Researcher: A lysine stands out at this site, a positive charge on a helical stretch rich in leucine, isoleucine and phenylalanine. The target is a glycosyl transferase from Chloroflexota, possibly just one domain of it, and the binder is a 77-residue minibinder.

The target sequence is: MFLSIIIPAYNESSILENSLIKIQDFLYEKDFQYEIIIINDGSTDNTLEIANLLASKNINIKVINITHKGKGAAVKKGILSSNAKWSFLCDADLSMPIDELDKFLHEIKQDPSIDIIIANRSHLKSHVYKEPKIRHNLGILFNIFVKFLLLKNFNDTQCGFKLFNNLTTSKIFKQQKINGFSFDVEILFLSSKLKQNIKEIPIEWYYNSSSSVKFSNGSKAFLEIILILIFRILRKYKYN

The starting binder is: DDDDDDDDDDDDEEREEYKELMEEFKSLFQEAMKLGEEVKEKYKNGEHDEDDEDVSENTIKLIMAALVFAFFVFMAQ

Predicted starting complex, target first:
Amino acid sequence: MFLSIIIPAYNESSILENSLIKIQDFLYEKDFQYEIIIINDGSTDNTLEIANLLASKNINIKVINITHKGKGAAVKKGILSSNAKWSFLCDADLSMPIDELDKFLHEIKQDPSIDIIIANRSHLKSHVYKEPKIRHNLGILFNIFVKFLLLKNFNDTQCGFKLFNNLTTSKIFKQQKINGFSFDVEILFLSSKLKQNIKEIPIEWYYNSSSSVKFSNGSKAFLEIILILIFRILRKYKYN
Amino acid sequence: DDDDDDDDDDDDEEREEYKELMEEFKSLFQEAMKLGEEVKEKYKNGEHDEDDEDVSENTIKLIMAALVFAFFVFMAQ
Repeated sequence: MFLSIIIPAYNESSILENSLIKIQDFLYEKDFQYEIIIINDGSTDNTLEIANLLASKNINIKVINITHKGKGAAVKKGILSSNAKWSFLCDADLSMPIDELDKFLHEIKQDPSIDIIIANRSHLKSHVYKEPKIRHNLGILFNIFVKFLLLKNFNDTQCGFKLFNNLTTSKIFKQQKINGFSFDVEILFLSSKLKQNIKEIPIEWYYNSSSSVKFSNGSKAFLEIILILIFRILRKYKYN
Repeated sequence: DDDDDDDDDDDDEEREEYKELMEEFKSLFQEAMKLGEEVKEKYKNGEHDEDDEDVSENTIKLIMAALVFAFFVFMAQ
């Protein structure tokens, strides 16, 4: 098994089927073994029913249902359930077109020593389409906060498209304590403390207004950043 | 006005999502406050991490101030 596509889903019933069609079409012509792991984060709509139907039609699709805890909890479950060499974290809304995965695959072919590849929407060569100015500015503000407290070298930790070497990064996900949207910061913080090879790449990214990321999640994400710092001070992490 | 009945399921779903988010925030905030007090005790007793040489009494004050600020932002919602 070469690649696991990890798709956390919470109330994504309106978009999940179309996204999976695009992902399957992209992967159909690939010459490597893959799986798609959909983690239903305790959705209140019919997301789970749609996911199960998709899995009934394709043996490569697996569905894991968990009690609602947040995106970070869903991602952790998916990554630790992977049977592949590489795991690709992929948002259900495909704000990055799935064709951009070829950029990630190219990078690991050029440099197999990479541990993590992250998409960076703020990269000089990235193209971001239709993002509302308020949401864009909040993302910049959040990143400034993250840089001030934890991760000085990253400009976009929150993009939901990342590639992980399962052999070298599973020990980080085993230590993951953040269940919400700031789990990305936690994982990259631990990876950086372990001096892992993290690469940022430019991407094309499209804002999807049907995604249900709400402003009130920013308050929770802010608290989670403070918690990561507290866990560091209390020696709750191992990065030896 | 009869069209409002078709929107009732959407309104209930949004209210439940908001209610769930509020409970998640309250739980997270209570944990952060508890652990923040633990940080204060660790520094009071001189039990600090060597790798955190930048961590000072001012850092702890900043953490506690940030928690209070997060609470006020949450209450404003």

Modeller: That lysine is the target's K220, which faces the first of the binder's two helices. Every structure and binding effect we discuss is computed, not measured.

Researcher: What does L62F do, in the binder's second helix?

Modeller: It is predicted to boost binding. Leucine has no steady partner there, whereas phenylalanine reaches the target's L149, probably because the larger ring bridges a gap to that hydrophobic surface. This candidate becomes the current lead.

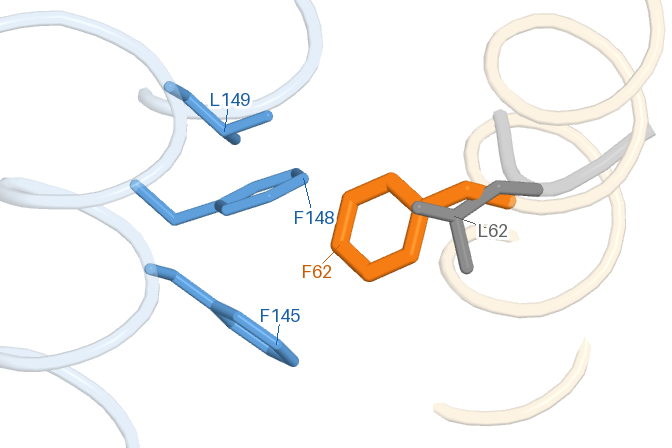
L62F is shown near target F145, F148 and L149, with the old side chain gray, the new one orange and the target's residues blue. Each close-up shows one of several predicted models, with close polar atoms joined by dashes; the discussion ignores those that don't recur across predictions.

Researcher: And L28E, in the first helix?

Modeller: Predicted binding is essentially unchanged. Leucine lies against the target's K220, L223, E224 and L227. Glutamate gives up that packing and sits near the like charge of E224, so the contacts don't explain the lack of a penalty. The lead keeps leucine.

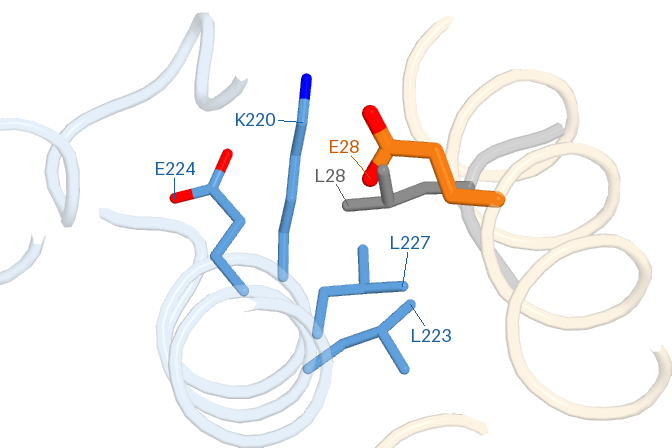
L28E is shown with target K220, L223, E224 and L227.

Researcher: What about E16R, earlier in that helix?

Modeller: Predicted affinity stays about level. Glutamate has no lasting contact, and arginine only grazes the target's T44, so the charge reversal seems too peripheral to matter. It is not kept.

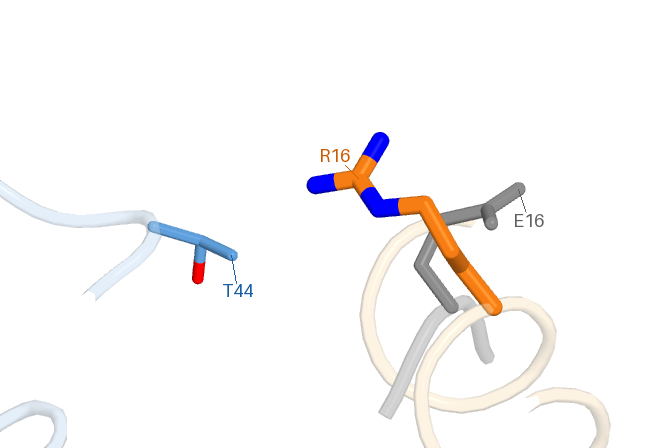
E16R is shown beside target T44.

Researcher: How does Q77Y fare, at the binder's C-terminus?

Modeller: It underperforms in silico and is dropped. Glutamine rests against the target's F215 and S216 and hydrogen-bonds to S219. With tyrosine the binder cannot be placed reliably. A bulky ring may be a poor substitute for the flexible amide.

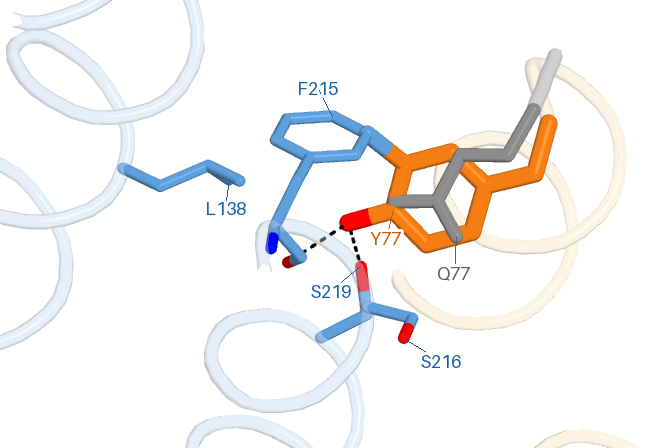
Q77Y is shown with target L138, F215, S216 and S219.

Researcher: What happens with A66G, in the second helix?

Modeller: Predicted binding is about the same. Alanine's methyl group meets the target's F222 and I226, which glycine hardly reaches. That small contact appears dispensable, though alanine stays in the lead.

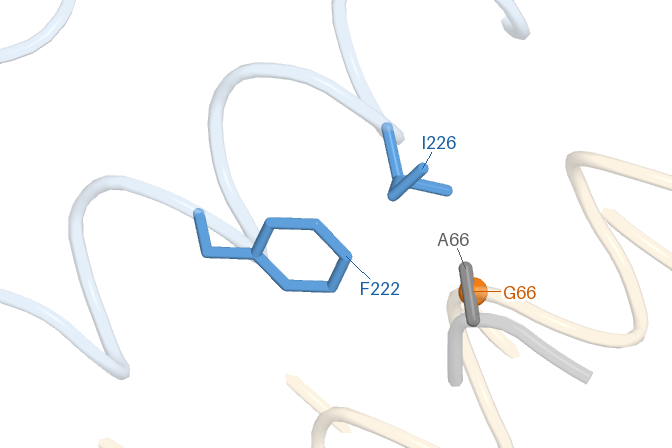
A66G is shown with target F222 and I226.

Researcher: Suppose E17Y, A32L and E38M in the first helix are combined with F74Y in the second?

Modeller: Predicted affinity is lower, and the set is dropped. In the lead, A32 and E38 lie against the target's L227 and L234 respectively, while E17 brushes N11 and F74 brushes S219. The candidate has no dependable binding arrangement. Leucine might crowd the space that alanine fits, but no single mutation can be blamed.

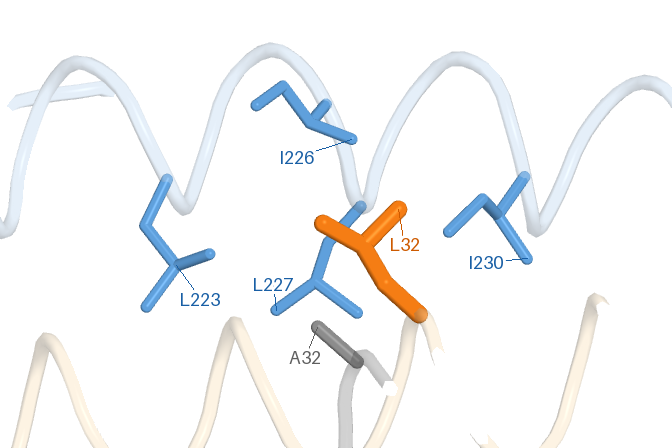
A32L is shown with target L223, I226, L227 and I230, with the variant laid onto the earlier design's pose.

Researcher: What about H48F, in the loop between the binder's helices?

Modeller: It is predicted to boost binding by a large margin. Histidine has no steady contact, but phenylalanine settles against the target's I233, plausibly extending the hydrophobic interface. The binder's F62 also gains contact with target L229, while its D49 loses a salt bridge to R235. This is now the current lead.

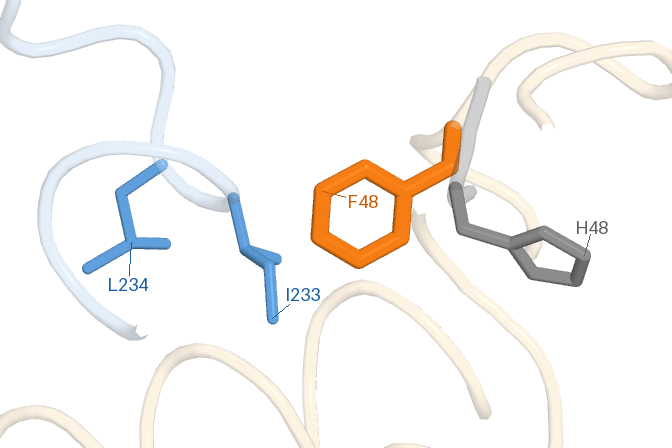
H48F is shown with target I233 and L234.

Researcher: And L21I and E38K in the first helix, with F62Y and A70K in the second?

Modeller: Predicted binding is greatly reduced, so none is kept. In the lead, L21 meets the target's S216, E38 meets L234, and F62 nestles among F148, L149 and L229. A70 lies just within reach of S219, L223 and I226. The candidate cannot be positioned with confidence. A hydroxyl at 62 or a long, charged chain at 70 could clash with those mostly nonpolar surroundings, but their effects are not separated.

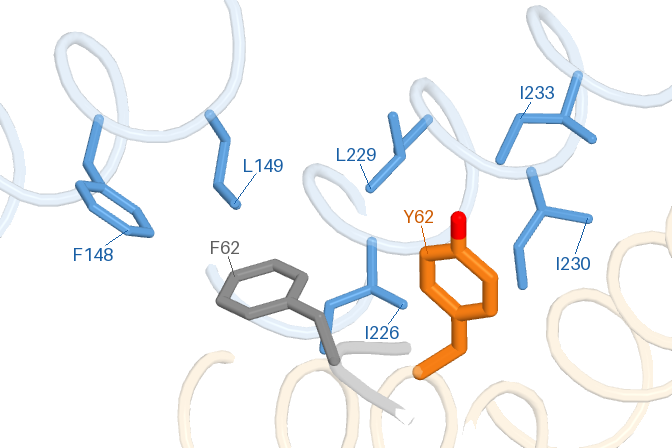
F62Y is shown with target F148, L149, I226, L229, I230 and I233, with the variant laid onto the earlier design's pose.

Researcher: What does E24M do, in the first helix?

Modeller: Predicted affinity is far lower. Glutamate forms a salt bridge with the target's K220, which methionine cannot do, and the binder's placement becomes uncertain. Leaving that lysine without an acidic partner may be the cost. The lead stays as it is.

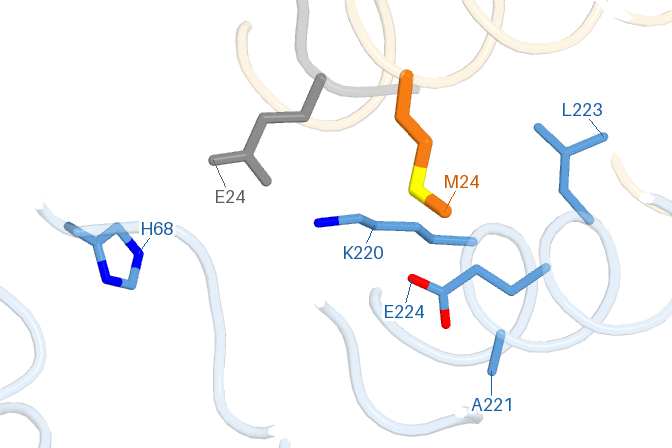
E24M is shown with target H68, K220, A221, L223 and E224, with the variant laid onto the earlier design's pose.

Researcher: How about D6G, E24M and L28E in the first helix, together with V73S in the second?

Modeller: This candidate outperforms the current lead in silico and replaces it, carrying all four mutations forward. M24 lies along the target's K69 and K220. E28 trades leucine's packing for a salt bridge to K220, though it remains near E224. Position 6 has no steady contact either way, and S73 only skims S219, where valine sat more snugly. The binder's E17 gains contact with Y10 and a hydrogen bond to N11, and its E20 hydrogen-bonds to Y10.

E28, one helical turn along, seems to take over the charge pairing from E24. That would explain why methionine is tolerated here but not alone, although D6G and V73S may also contribute.

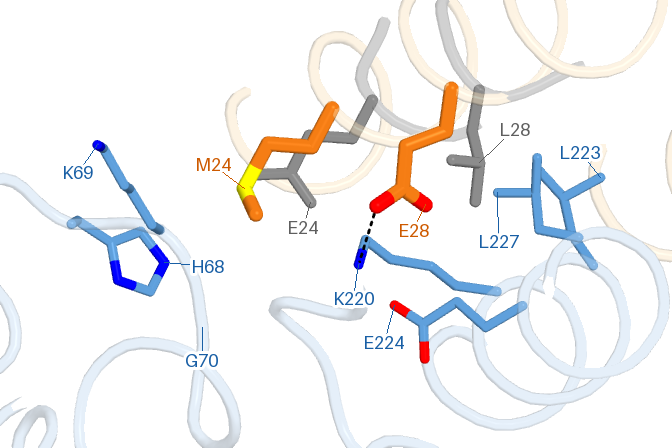
L28E and E24M are shown with target H68, K69, G70, K220, L223, E224 and L227.

Researcher: What does E16R do in this background?

Modeller: Predicted binding is essentially unchanged. Arginine now rests against the target's T44, where glutamate has no steady contact. The added contact brings no clear benefit, and the lead keeps E16.

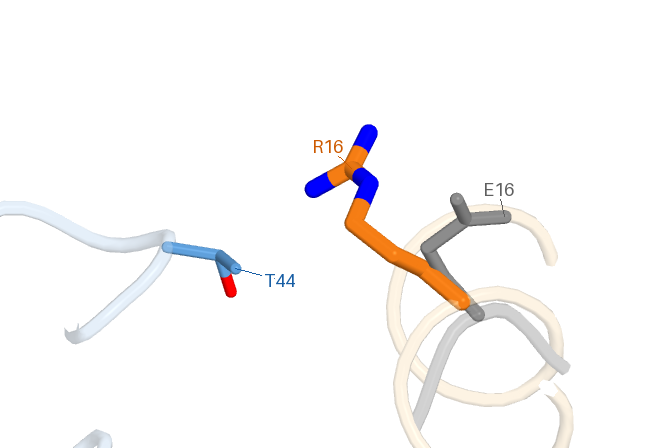
E16R is shown next to target T44.

Researcher: And its neighbour, with E17F?

Modeller: That is predicted to diminish binding. Glutamate touches the target's Y10, hydrogen-bonds to N11 and forms a salt bridge with K214. Phenylalanine merely leans on K214. New contacts elsewhere, from binder D54 to R232 and I63 to L229, apparently cannot make up for the lost polar interactions. E17 stays.

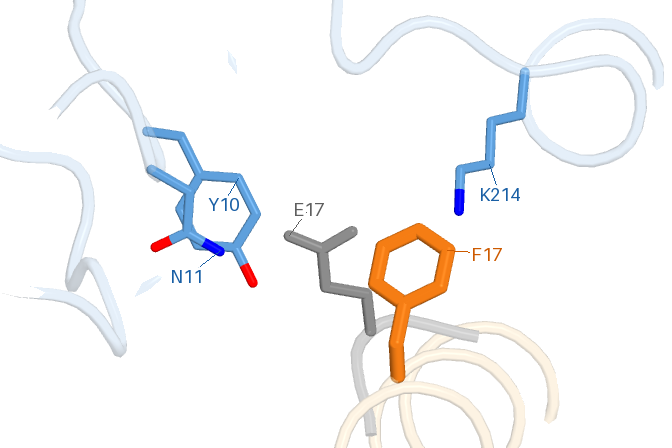
E17F is shown with target Y10, N11 and K214.

Researcher: What about K42R, late in the first helix?

Modeller: The candidate is on a par with the lead in silico and is not adopted. Both long, positive side chains lie against the target's L234, so they seem interchangeable. Elsewhere, the binder's L35 gains contact with I230 and its M24 loses contact with K220.

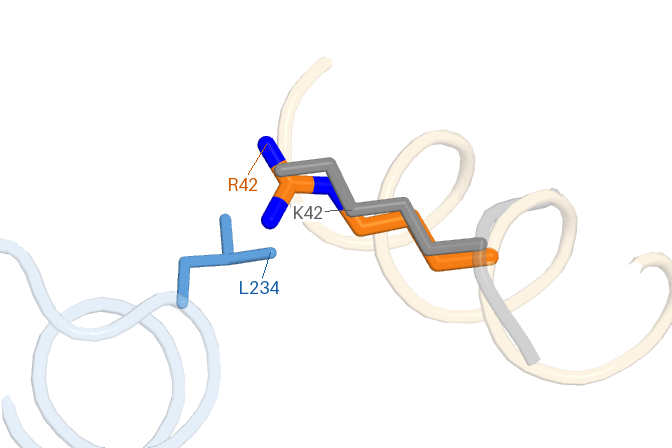
K42R is shown beside target L234.

Researcher: How does D51A fare, in the connecting loop?

Modeller: Predicted affinity holds about steady. Aspartate and alanine each make only glancing contact with the target's R235, so this acid probably contributes little. The lead keeps D51.

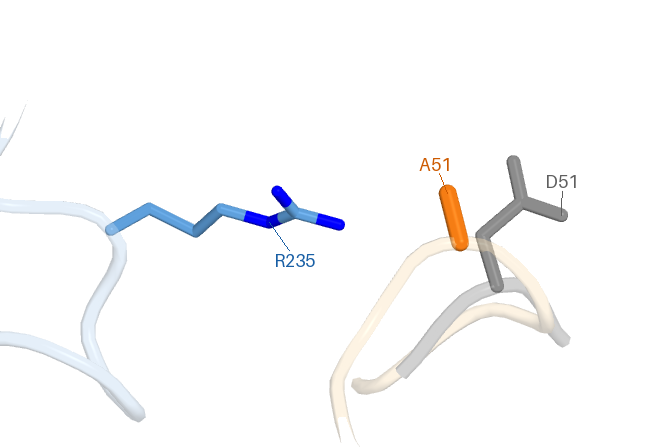
D51A is shown beside target R235.

Researcher: And F25Q, in the first helix?

Modeller: Predicted binding is reduced. The ring lies against the target's K220 and L223, whereas glutamine only brushes S216 and K220. The binder's E17 and E20 also lose their contacts with Y10, and E17 its hydrogen bond to N11. Despite some new contacts elsewhere, this suggests that the ring helps seat the helix. F25 is retained.

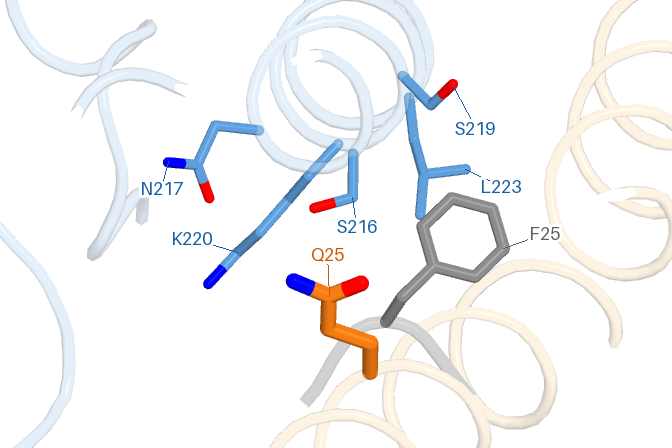
F25Q is shown with target S216, N217, S219, K220 and L223.

Researcher: What happens with E17K, Y18Q and E38G in the first helix, plus I63E in the second?

Modeller: The candidate underperforms badly in silico and is dropped. The binder takes a different pose. Position 17 leaves the target's Y10, N11 and K214 for H68, including a hydrogen bond to its backbone. Q18 loses tyrosine's light touch on S216, and G38 loses the contact with L234. Where isoleucine met I230, E63 lies against R232 and I233 and forms salt bridges with R232 and R235. Those new pairings seem not to replace the original fit, though the mutations cannot be judged individually.

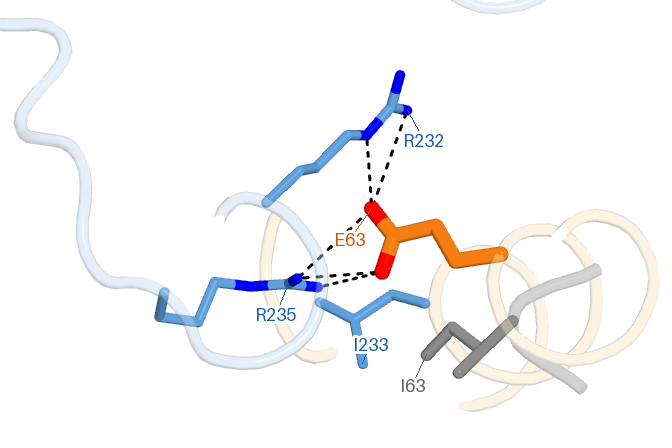
I63E is shown with target R232, I233 and R235, with the old binder laid onto the new pose.

Researcher: What does E20L do, in the first helix?

Modeller: Predicted binding is about unchanged. Leucine keeps glutamate's contact with the target's H68 but cannot hydrogen-bond to Y10, and the binder's E17 also loses touch with Y10. Those Y10 contacts appear expendable. The lead keeps E20.

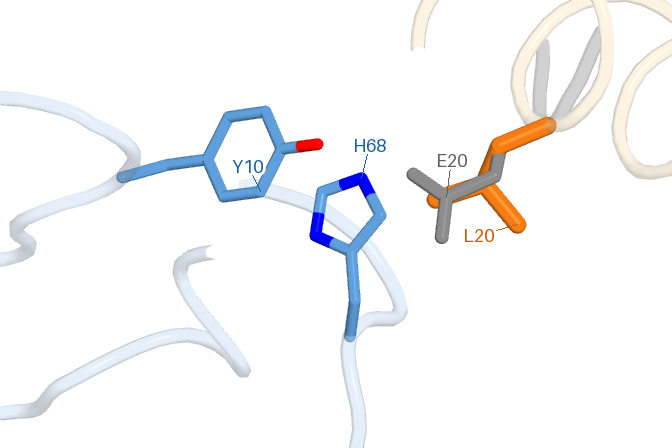
E20L is shown with target Y10 and H68.

Researcher: Which design comes out best, and what does this target want?

Modeller: The best carries D6G, E24M, L28E, H48F, L62F and V73S. Its predicted affinity is far higher than the starting binder's, and its interface is modelled with confidence.

Its sequence is: DDDDDGDDDDDDEEREEYKELMEMFKSEFQEAMKLGEEVKEKYKNGEFDEDDEDVSENTIKFIMAALVFAFFSFMAQ

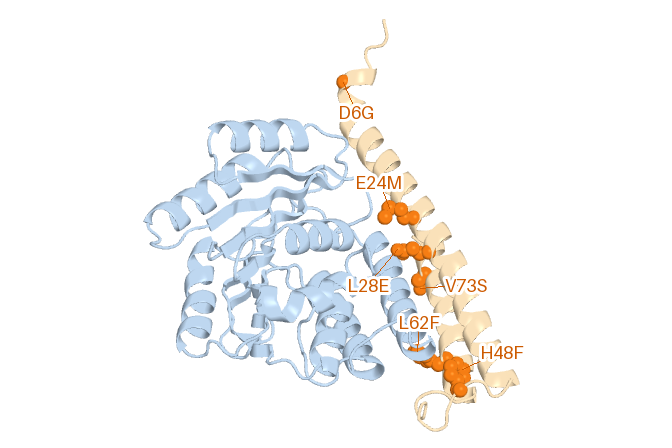
The whole final complex is shown with the target pale blue, the binder pale orange and the side chains that differ from the start as orange spheres.

Modeller: The predictions favor hydrophobic cover along the target's helix from F222 to L234 and on the neighbouring patch around L149. Phenylalanine suits binder position 25 against K220 and L223, position 48 against I233, and position 62 against F145, L149 and L229. The binder's A32, L35, V39, I63 and L67 fill out that nonpolar face.

They also favor an acid at 17 for the target's N11 and K214, glutamine at 77 for F215, S216 and S219, and an acidic partner for K220. In the best design that partner is E28, with methionine at 24. The substitutions at 16, 20, 42, 51 and 66 make little predicted difference.

The predictions argue against leaving K220 unpaired, replacing F25 with a polar amide, or putting an aromatic ring at 17 or 77. Charges at 63 or 70 on the nonpolar face also look risky, though that evidence comes only from combined mutations.